# Designing a minibinder for a Haloarculaceae integrase

The target is a site-specific integrase from Haloarculaceae, possibly just one domain of it: MTQDLEPIAPQKAVDLYLAQREDDASERTVQAHKYRLKHFVRWCGQEDLTNLNNLTGRRLYEYRLWRKDDGDLNPVSLRTQLSTLRAFVRFCASIDAIESGTHEEVLLPTLDANDDGKDEMLDAERAEKKG

The starting design is a helical minibinder of 91 residues: SEAERERLMDKLMTVYYALNDLFEKVMKQPYKISRAEARVIMRYLKADLIEVYRKGDKELREKVKEQLKKHKEYKPIIDRKLKEAEEAAAQ

Co-folded model of the target and the binder:
């Protein structure tokens, strides 16, 4: 066995992550990550995931599905929140709380960014136009 | 209901932070995002703001107006910065 994991509760790990982020990110960025990660901690509480040693790629995919529904998130918002989660999981590996490489299993939704240069209205904006 | 208001407030906060992130990313690292991607992001963020405005109470509507103003101010700046980055890469 090449890696022994150290137990840590989700909120404590988030606190350590944010403290480290304060050293190299703006206060606004830190507050954004704090806001996004509170949803992850809430989910951990609902799932009785009290030790991050037990966090796996399968559980991370379950979180993705749960968070999308919980917040009624569009792909952009979901991608932003999962990107923050990925950085957090990588940090957790650096403190031996999660197996190295697990952050790669936080899959991000793709955005259809192929644009032929034309402006197109989103469905929600079209619904806004009144008959 | 109180649950619906909490959901709308979460959506507003989600947009608030996402809009700030996009702007910072564009200003600091314009080569890491395309104009097409930025447009998609901005459109989705505006759609969420419109939803919160339609469904929210007076307090939420005022907060949404602040974010819509910022969205309107950021959009041309983002477009210009990313267009300049595209042109630099093409040469």
């Amino acid at each position: 066995m090449t890696q022994d994991l150290e137990p840590i509760a989700p909120q404590k790990a988030v606190d350590l992550y944010l403290a480290q982020r304060e050293d190299d990110a703006s206060e606004r960025t830190v507050q954004a990550h704090k806001y996004r990660l509170k949803h992850f901690v809430r989910w951990c509480g609902q799932e009785d995931l009290t030790n991050l040693n037990n966090l796996t790629g399968r559980r991370l995919y379950e979180y993705r599905l749960w968070r999308k529904d919980d917040g009624d998130l569009n792909p952009v918002s979901l991608r932003t929140q999962l990107s923050t989660l990925r950085a957090f999981v990588r940090f957790c590996a650096s403190i031996d709380a999660i197996e190295s490489g697990t952050h790669e299993e936080v899959l991000l939704p793709t955005l259809d960014a192929n644009d032929d240069g034309k402006d197109e209205m989103l469905d929600a904006e079209r619904a806004e136009k009144k008959g | 209901s109180e649950a619906e208001r909490e959901r709308l407030m979460d959506k507003l906060m989600t947009v608030y932070y996402a809009l700030n992130d996009l702007f910072e990313k564009v200003m600091k690292q314009p080569y890491k995002i395309s104009r097409a991607e930025a447009r998609v992001i901005m459109r989705y963020l505006k759609a969420d703001l419109i939803e919160v405005y339609r469904k929210g109470d007076k307090e939420l509507r005022e907060k949404v107006k602040e974010q819509l103003k910022k969205h309107k101010e950021y959009k041309p700046i983002i477009d210009r910065k990313l267009k300049e980055a595209e042109e630099a890469a093409a040469q």

Binder helix 1 lies along the target's helical stretch from R28 to H39 and also reaches target R67 and D72. Binder helix 2 meets target N74, P75 and V76, along with residues toward the target's C-terminus.

All structures and binding outcomes here come from computation, and none has been measured. Each step alters the baseline, the best design so far, and is compared with it. Substitutions are always in the binder.

## Step 1

Problem: Binder A36 touches target A113, and binder Y44 rests against target N74, P75 and V76. What follows from A to V at position 36 and Y to R at position 44?

Solution: The variant is predicted to bind far more weakly, and no reliable pose emerges. A flexible, charged arginine may cover the proline and valine poorly, though the valine substitution could also contribute.

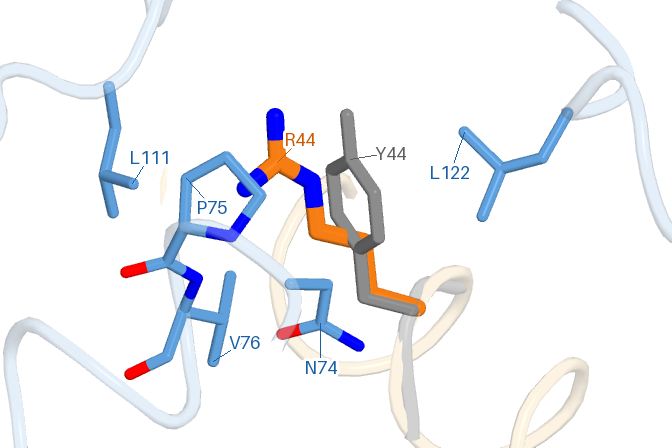
Y to R at position 44, overlaid on the earlier pose near target N74, P75 and V76, with the old side chain gray, the new one orange and target residues blue. Throughout, dashed lines are the polar contacts of just the one model drawn; some don't hold up in repeat predictions, and the text doesn't count them.

## Step 2

Problem: Binder N20 lies against target R28, while binder K46 grazes target E125. How does the design respond to N to H at position 20 and K to A at position 46?

Solution: The modelled interaction gets stronger, and this becomes the baseline. H20 still meets target R28, A46 has no lasting contact, and binder A36 leaves target A113. A histidine ring may suit arginine's flat end, but neither substitution is tested alone.

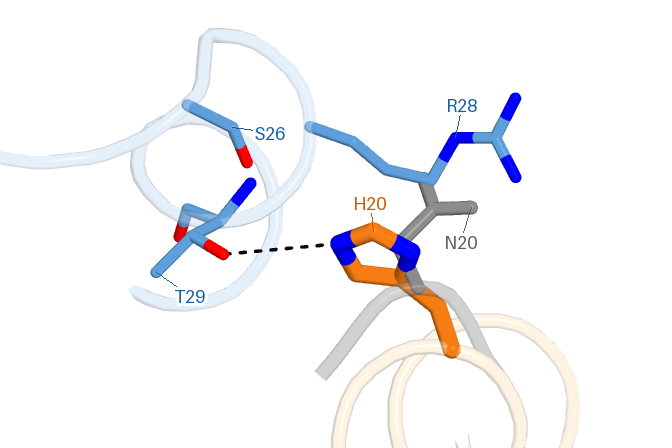
N to H at position 20, with target S26, R28 and T29.

## Step 3

Problem: Binder R43 brushes target D115, D116 and G117, and binder K75 makes no lasting contact. What comes of R to Y at position 43 and K to L at position 75?

Solution: The pair is predicted to weaken binding and is dropped. The pose shifts, bringing binder Y43 and V40 against target M121, while L75 stays out of contact. Removing a positive charge beside an acidic loop may be the cost.

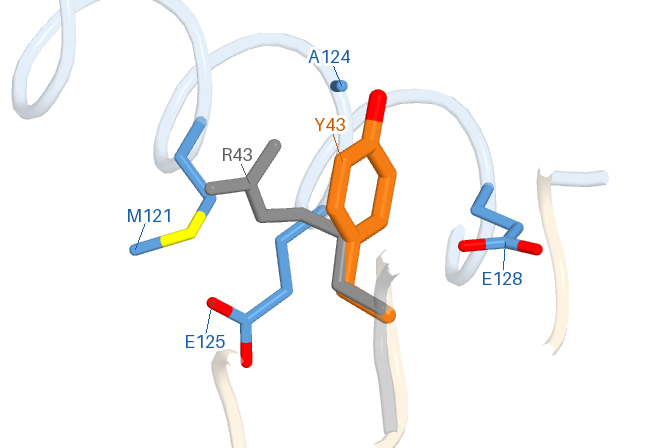
R to Y at position 43 near target M121 and A124, with the old binder overlaid on the new pose.

## Step 4

Problem: Binder T14 hydrogen-bonds to target Q81, and binder Y53 touches target A127. What is the effect of T to H at position 14 and Y to L at position 53?

Solution: The pair is predicted to be neutral, so the baseline stands. In a shifted pose, H14 meets target S77 and L53 reaches target A127 and E128. These contacts may offset the lost Q81 bond and two other lost links, binder K11 to target D72 and binder E24 to target S26.

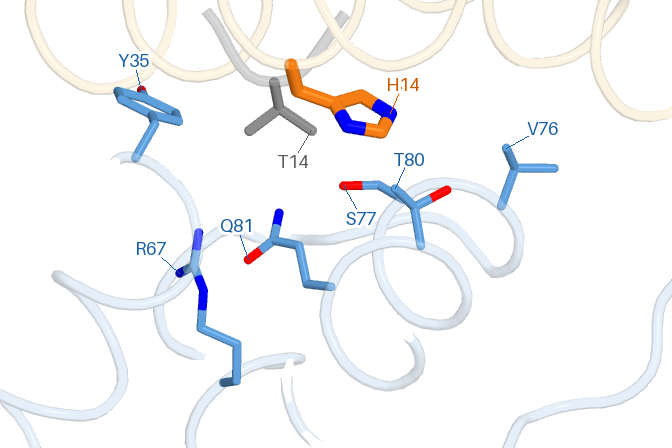
T to H at position 14, with target S77, T80 and Q81.

## Step 5

Problem: Binder D10 hydrogen-bonds to target Y35 and H39 and forms a salt bridge with target R67. What does D to Y at position 10 do?

Solution: This substitution is predicted to be strongly deleterious, leaving no dependable pose. A bulky, uncharged ring probably cannot replace a small carboxylate serving three partners.

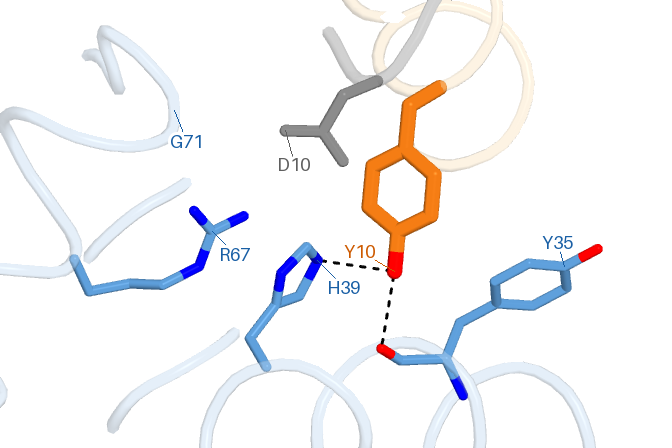
D to Y at position 10, with target Y35, H39 and R67.

## Step 6

Problem: Binder D10 has those same partners, and binder Y16 grazes target R28. What about D to E at position 10 with Y to Q at position 16?

Solution: The variant scores far below the baseline. E10 keeps all three partners, and Q16 makes no lasting contact. Binder K11 loses its salt bridge to target D72, while binder E37 gains one to target R79. The longer acid may displace helix 1, or the Y16 ring may matter, but the contacts hardly explain so large a drop.

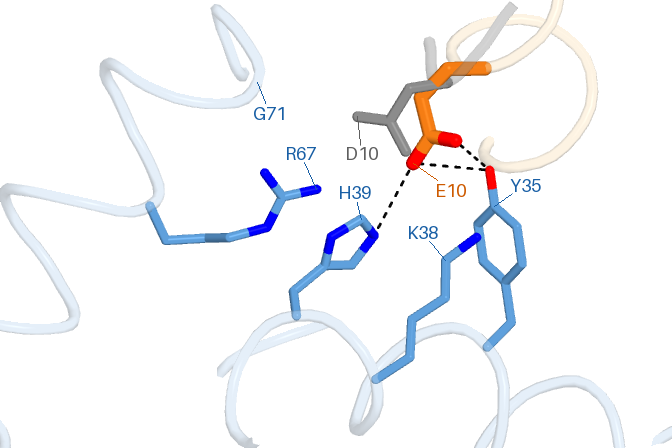
D to E at position 10, with target Y35, H39 and R67.

## Step 7

Problem: Binder A18 just reaches target R36, with which binder D21 forms a salt bridge. How do A to Q at position 18 and D to E at position 21 fare?

Solution: This design is predicted to bind more tightly and becomes the baseline. Q18 hydrogen-bonds to target S77 and touches T80, while E21 keeps the salt bridge. Target R28 gains a hydrogen bond from binder Y16 and a salt bridge from binder E24. Glutamine plausibly reaches hydroxyl groups that alanine cannot, though the credit belongs to the pair.

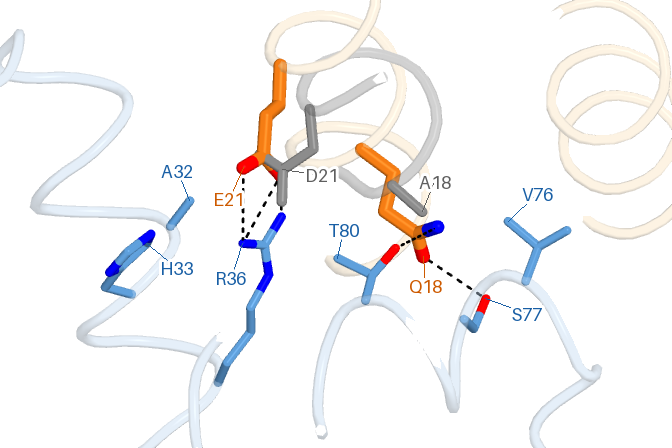
A to Q at position 18 and D to E at position 21, with target R36, S77 and T80.

## Step 8

Problem: Binder K11 forms a salt bridge with target D72, and binder R54 has no lasting contact. What follows from K to E at position 11 and R to I at position 54?

Solution: The modelled interaction gets much weaker, with no trustworthy pose. Losing the salt bridge and placing an acid beside target D72 is a likely cause, although I54 may contribute.

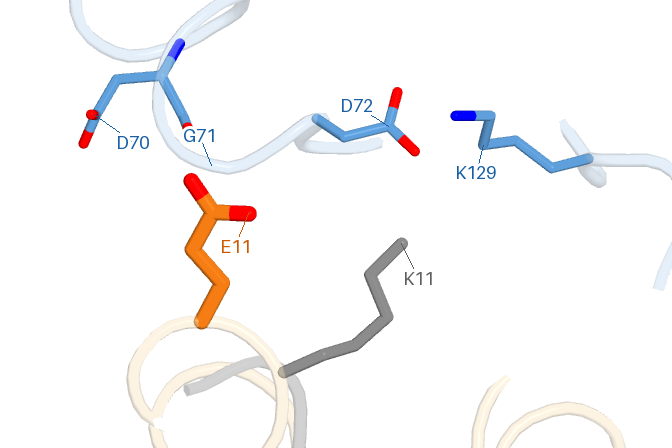
K to E at position 11, overlaid on the earlier pose near target D70, G71 and D72.

## Step 9

Problem: Binder K11 pairs with target D72, and binder Y17 lies across target Q31, A32 and Y35. What happens with K to N at position 11 and Y to W at position 17?

Solution: The pair is predicted to weaken binding sharply, and the binder cannot be placed reliably. Asparagine lacks lysine's charge and reach, and tryptophan may crowd the target helix. Either could be responsible.

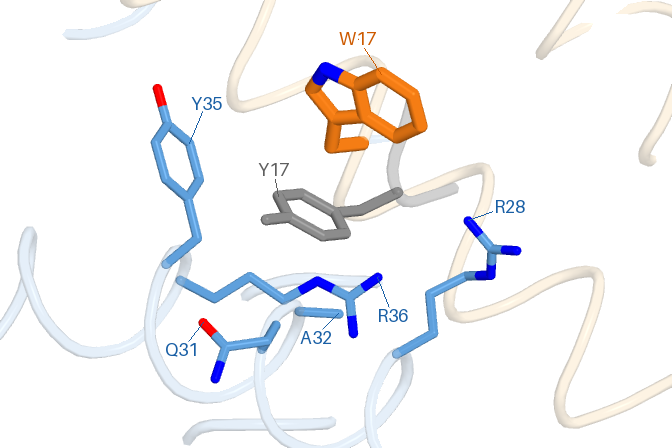
Y to W at position 17, overlaid on the earlier pose near target Q31, A32 and Y35.

## Step 10

Problem: Binder D79, in helix 3, makes no lasting target contact. What does D to E at position 79 do?

Solution: The substitution is predicted to be neutral and is not kept. E79 also stays clear of the target, which probably explains the lack of effect.

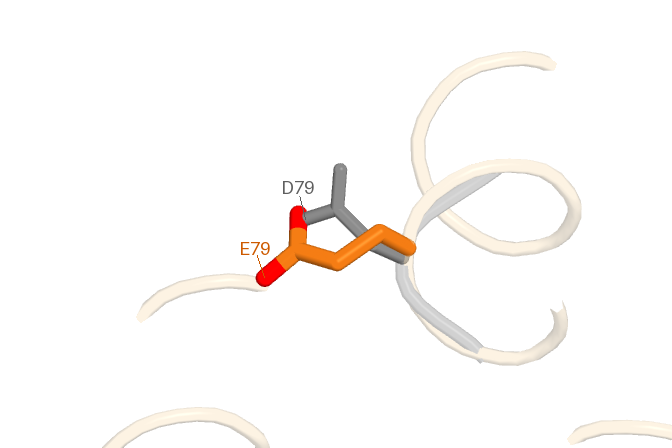
D to E at position 79, with the old binder overlaid on the new pose and no target residue close enough to draw.

## Step 11

Problem: Binder V40 grazes target V76, and binder Y44 covers target N74, P75 and V76. How do V to E at position 40 and Y to D at position 44 fare?

Solution: The variant is predicted to bind much more weakly and finds no convincing pose. Both substitutions put acids by a largely nonpolar patch, where shedding water is probably costly.

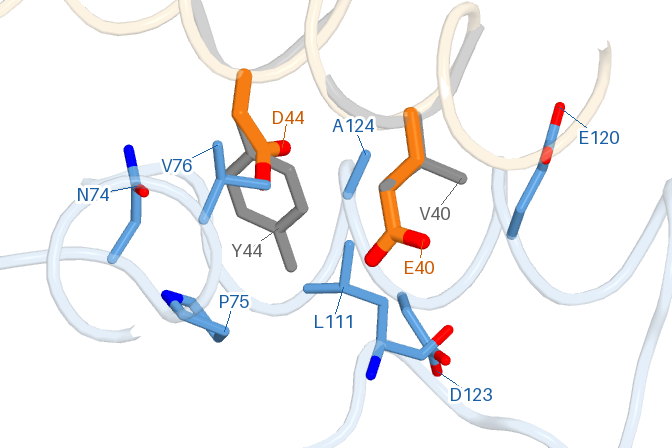
Y to D at position 44 and V to E at position 40, overlaid on the earlier pose near target N74, P75 and V76.

## Step 12

Problem: In the current baseline, binder T14 only skims target Y35, S77 and Q81. What is the effect of T to N at position 14?

Solution: This substitution is predicted to be beneficial and joins the baseline. N14 hydrogen-bonds to target Q81. Binder R7 gains a salt bridge to target D72 and binder K11 bonds to that residue's backbone, while binder E37 leaves target L111. The amide may reach Q81 more comfortably than threonine does, helping to seat helix 1.

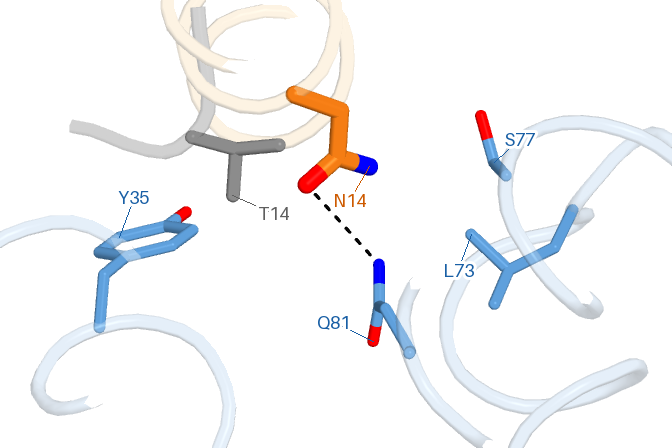
T to N at position 14, with target Y35, S77 and Q81.

## Step 13

Problem: Binder K65, in helix 3, brushes target G131. What comes of K to H at position 65?

Solution: The variant scores about level with the baseline, which stays. H65 has no lasting contact, and binder R43 leaves target G117. Both lost contacts appear to contribute little.

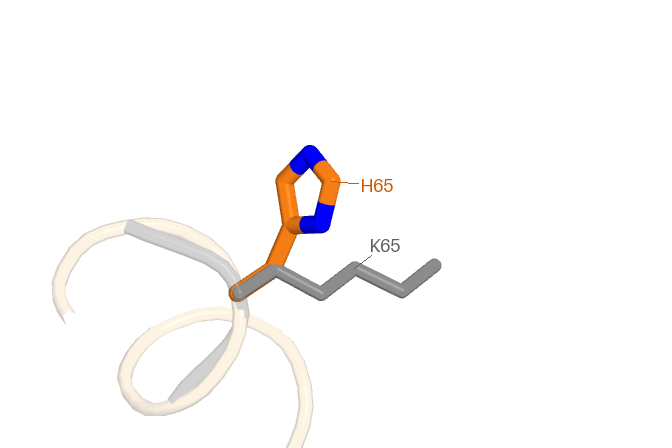
K to H at position 65, with the old binder overlaid on the new pose and no target residue near enough to show.

## Step 14

Problem: Binder D10 engages target Y35, H39 and R67, while binder E51 sits near the like charge of target D72. What follows from D to N at position 10 and E to A at position 51?

Solution: The pair is predicted to be strongly deleterious. N10 has only a backbone hydrogen bond with target Y35, and A51 makes no lasting contact. Binder R7, Y16 and I50 lose their links to target D72, R28 and E120, respectively. Losing the carboxylate at position 10 probably outweighs any relief from repulsion.

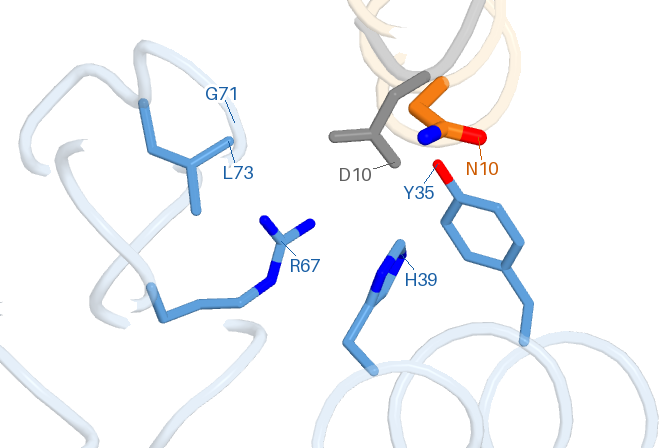
D to N at position 10, with target Y35, H39 and R67.

## Step 15

Problem: Binder M42 grazes target M121. Binder Y44 covers target N74, P75 and V76 and now also hydrogen-bonds to target D115. What happens with M to Y at position 42 and Y to T at position 44?

Solution: The modelled interaction gets far weaker. Y42 only skims target E120 and M121, and T44 keeps just N74 and V76. Binder E24 and R39 gain contacts, but binder R7 and K11 lose their salt bridges to target D72. Threonine is probably too short to span the tyrosine's patch.

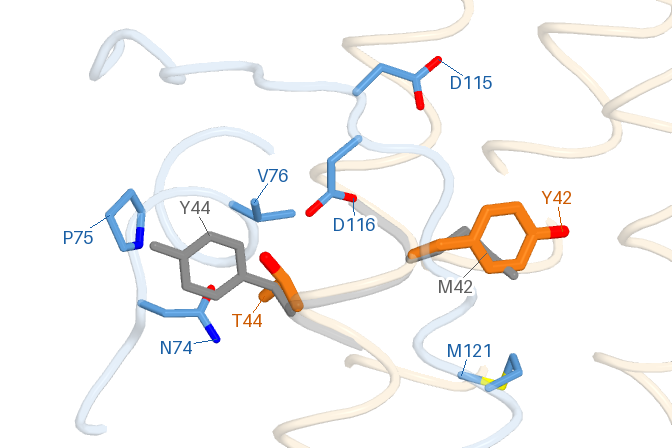
Y to T at position 44 and M to Y at position 42, with target N74, P75, V76, D115 and M121.

## Step 16

Problem: Binder K11 holds both the side chain and backbone of target D72, and binder K75 brushes target M121. What do K to Q at position 11 and K to T at position 75 do?

Solution: The result scores far below the baseline, without a credible pose. Glutamine can hydrogen-bond but cannot form a salt bridge. Every replacement of K11 fares this way, suggesting that its charge matters, though each comes with a second substitution.

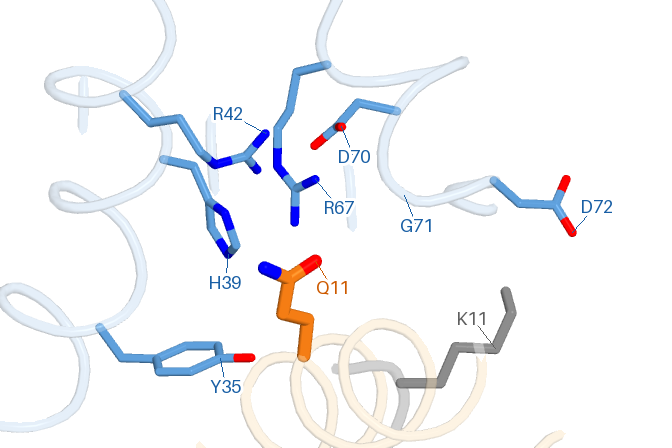
K to Q at position 11, overlaid on the earlier pose near target D70, G71 and D72.

## Step 17

Problem: Binder M13 lies against target Y35, and binder Y44 spans target N74, P75, V76 and D115. How do M to F at position 13 and Y to L at position 44 fare?

Solution: The design is predicted to bind far more weakly. F13 still meets target Y35, but L44 keeps only V76. Binder R43 gains a salt bridge to target D115, and binder A46 leaves target M121. Nonpolar character alone seems insufficient at position 44, although F13 may share the blame.

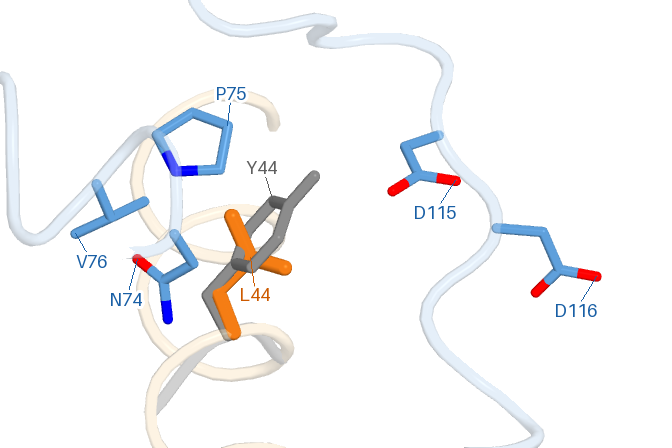
Y to L at position 44, with target N74, P75, V76 and D115.

## Step 18

Problem: Binder I41 rests against target V76. What is the effect of I to L at position 41?

Solution: This substitution is predicted to weaken binding greatly. L41 still touches target V76, but binder Y44, A46 and A47 lose contact with target D115, M121 and E120, respectively. Binder E24 gains a hydrogen bond to target S26. Leucine's different branching may nudge helix 2 out of place.

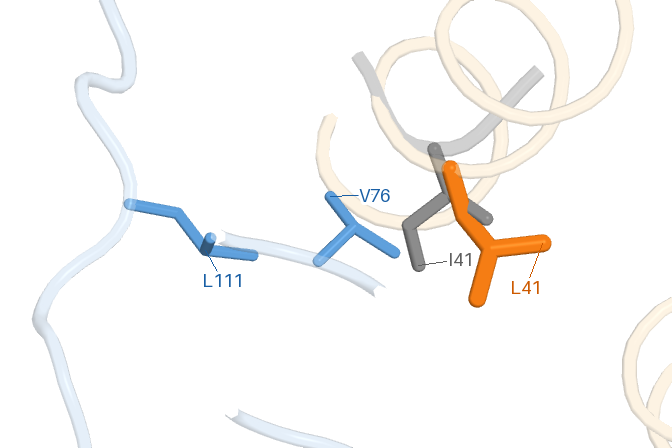
I to L at position 41, with target V76 and L111.

## The resulting design

The best design overall is the baseline from step 12: SEAERERLMDKLMNVYYQLHELFEKVMKQPYKISRAEARVIMRYLAADLIEVYRKGDKELREKVKEQLKKHKEYKPIIDRKLKEAEEAAAQ

It carries N14, Q18, H20, E21 and A46. It is predicted to bind far more tightly than the starting design, and its interface is modelled with confidence.

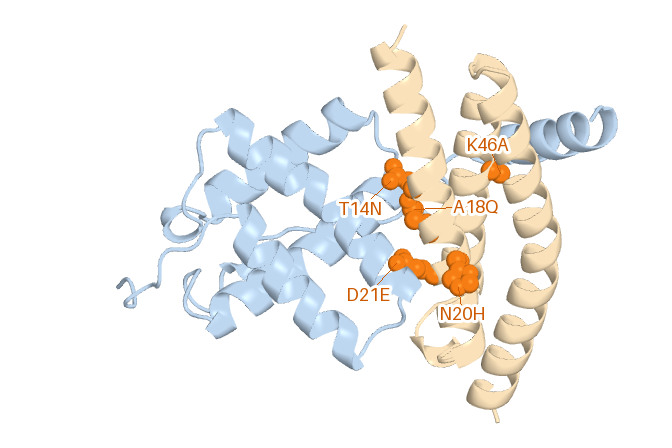
The whole final complex, with the target pale blue, the binder pale orange and the side chains that differ from the start as orange spheres.

## What this target wants from a binder

On binder helix 1, the predictions favor aspartate at position 10, facing target Y35, H39 and R67, and lysine at position 11, facing target D72. They also favor asparagine at position 14 for target Q81. Glutamine at 18, by target S77 and T80, and glutamate at 21, by target R36, are favored as a pair. Binder Y16, Y17 and H20 gather around target R28, and binder M13 and Y17 cover target Y35, though their separate contributions are untested.

On binder helix 2, the predictions favor isoleucine at position 41 against target V76. They also favor tyrosine at 44, whose ring covers target N74 to V76 and which hydrogen-bonds to target D115. Support for Y44, as for K11, comes from paired substitutions only.

The predictions argue against removing the charge at binder position 10 or 11, placing acids by target V76, or replacing binder Y44 with a nonaromatic residue. Even isoleucine to leucine at position 41 is predicted to be costly, whereas the peripheral changes at positions 65 and 79 make little modelled difference.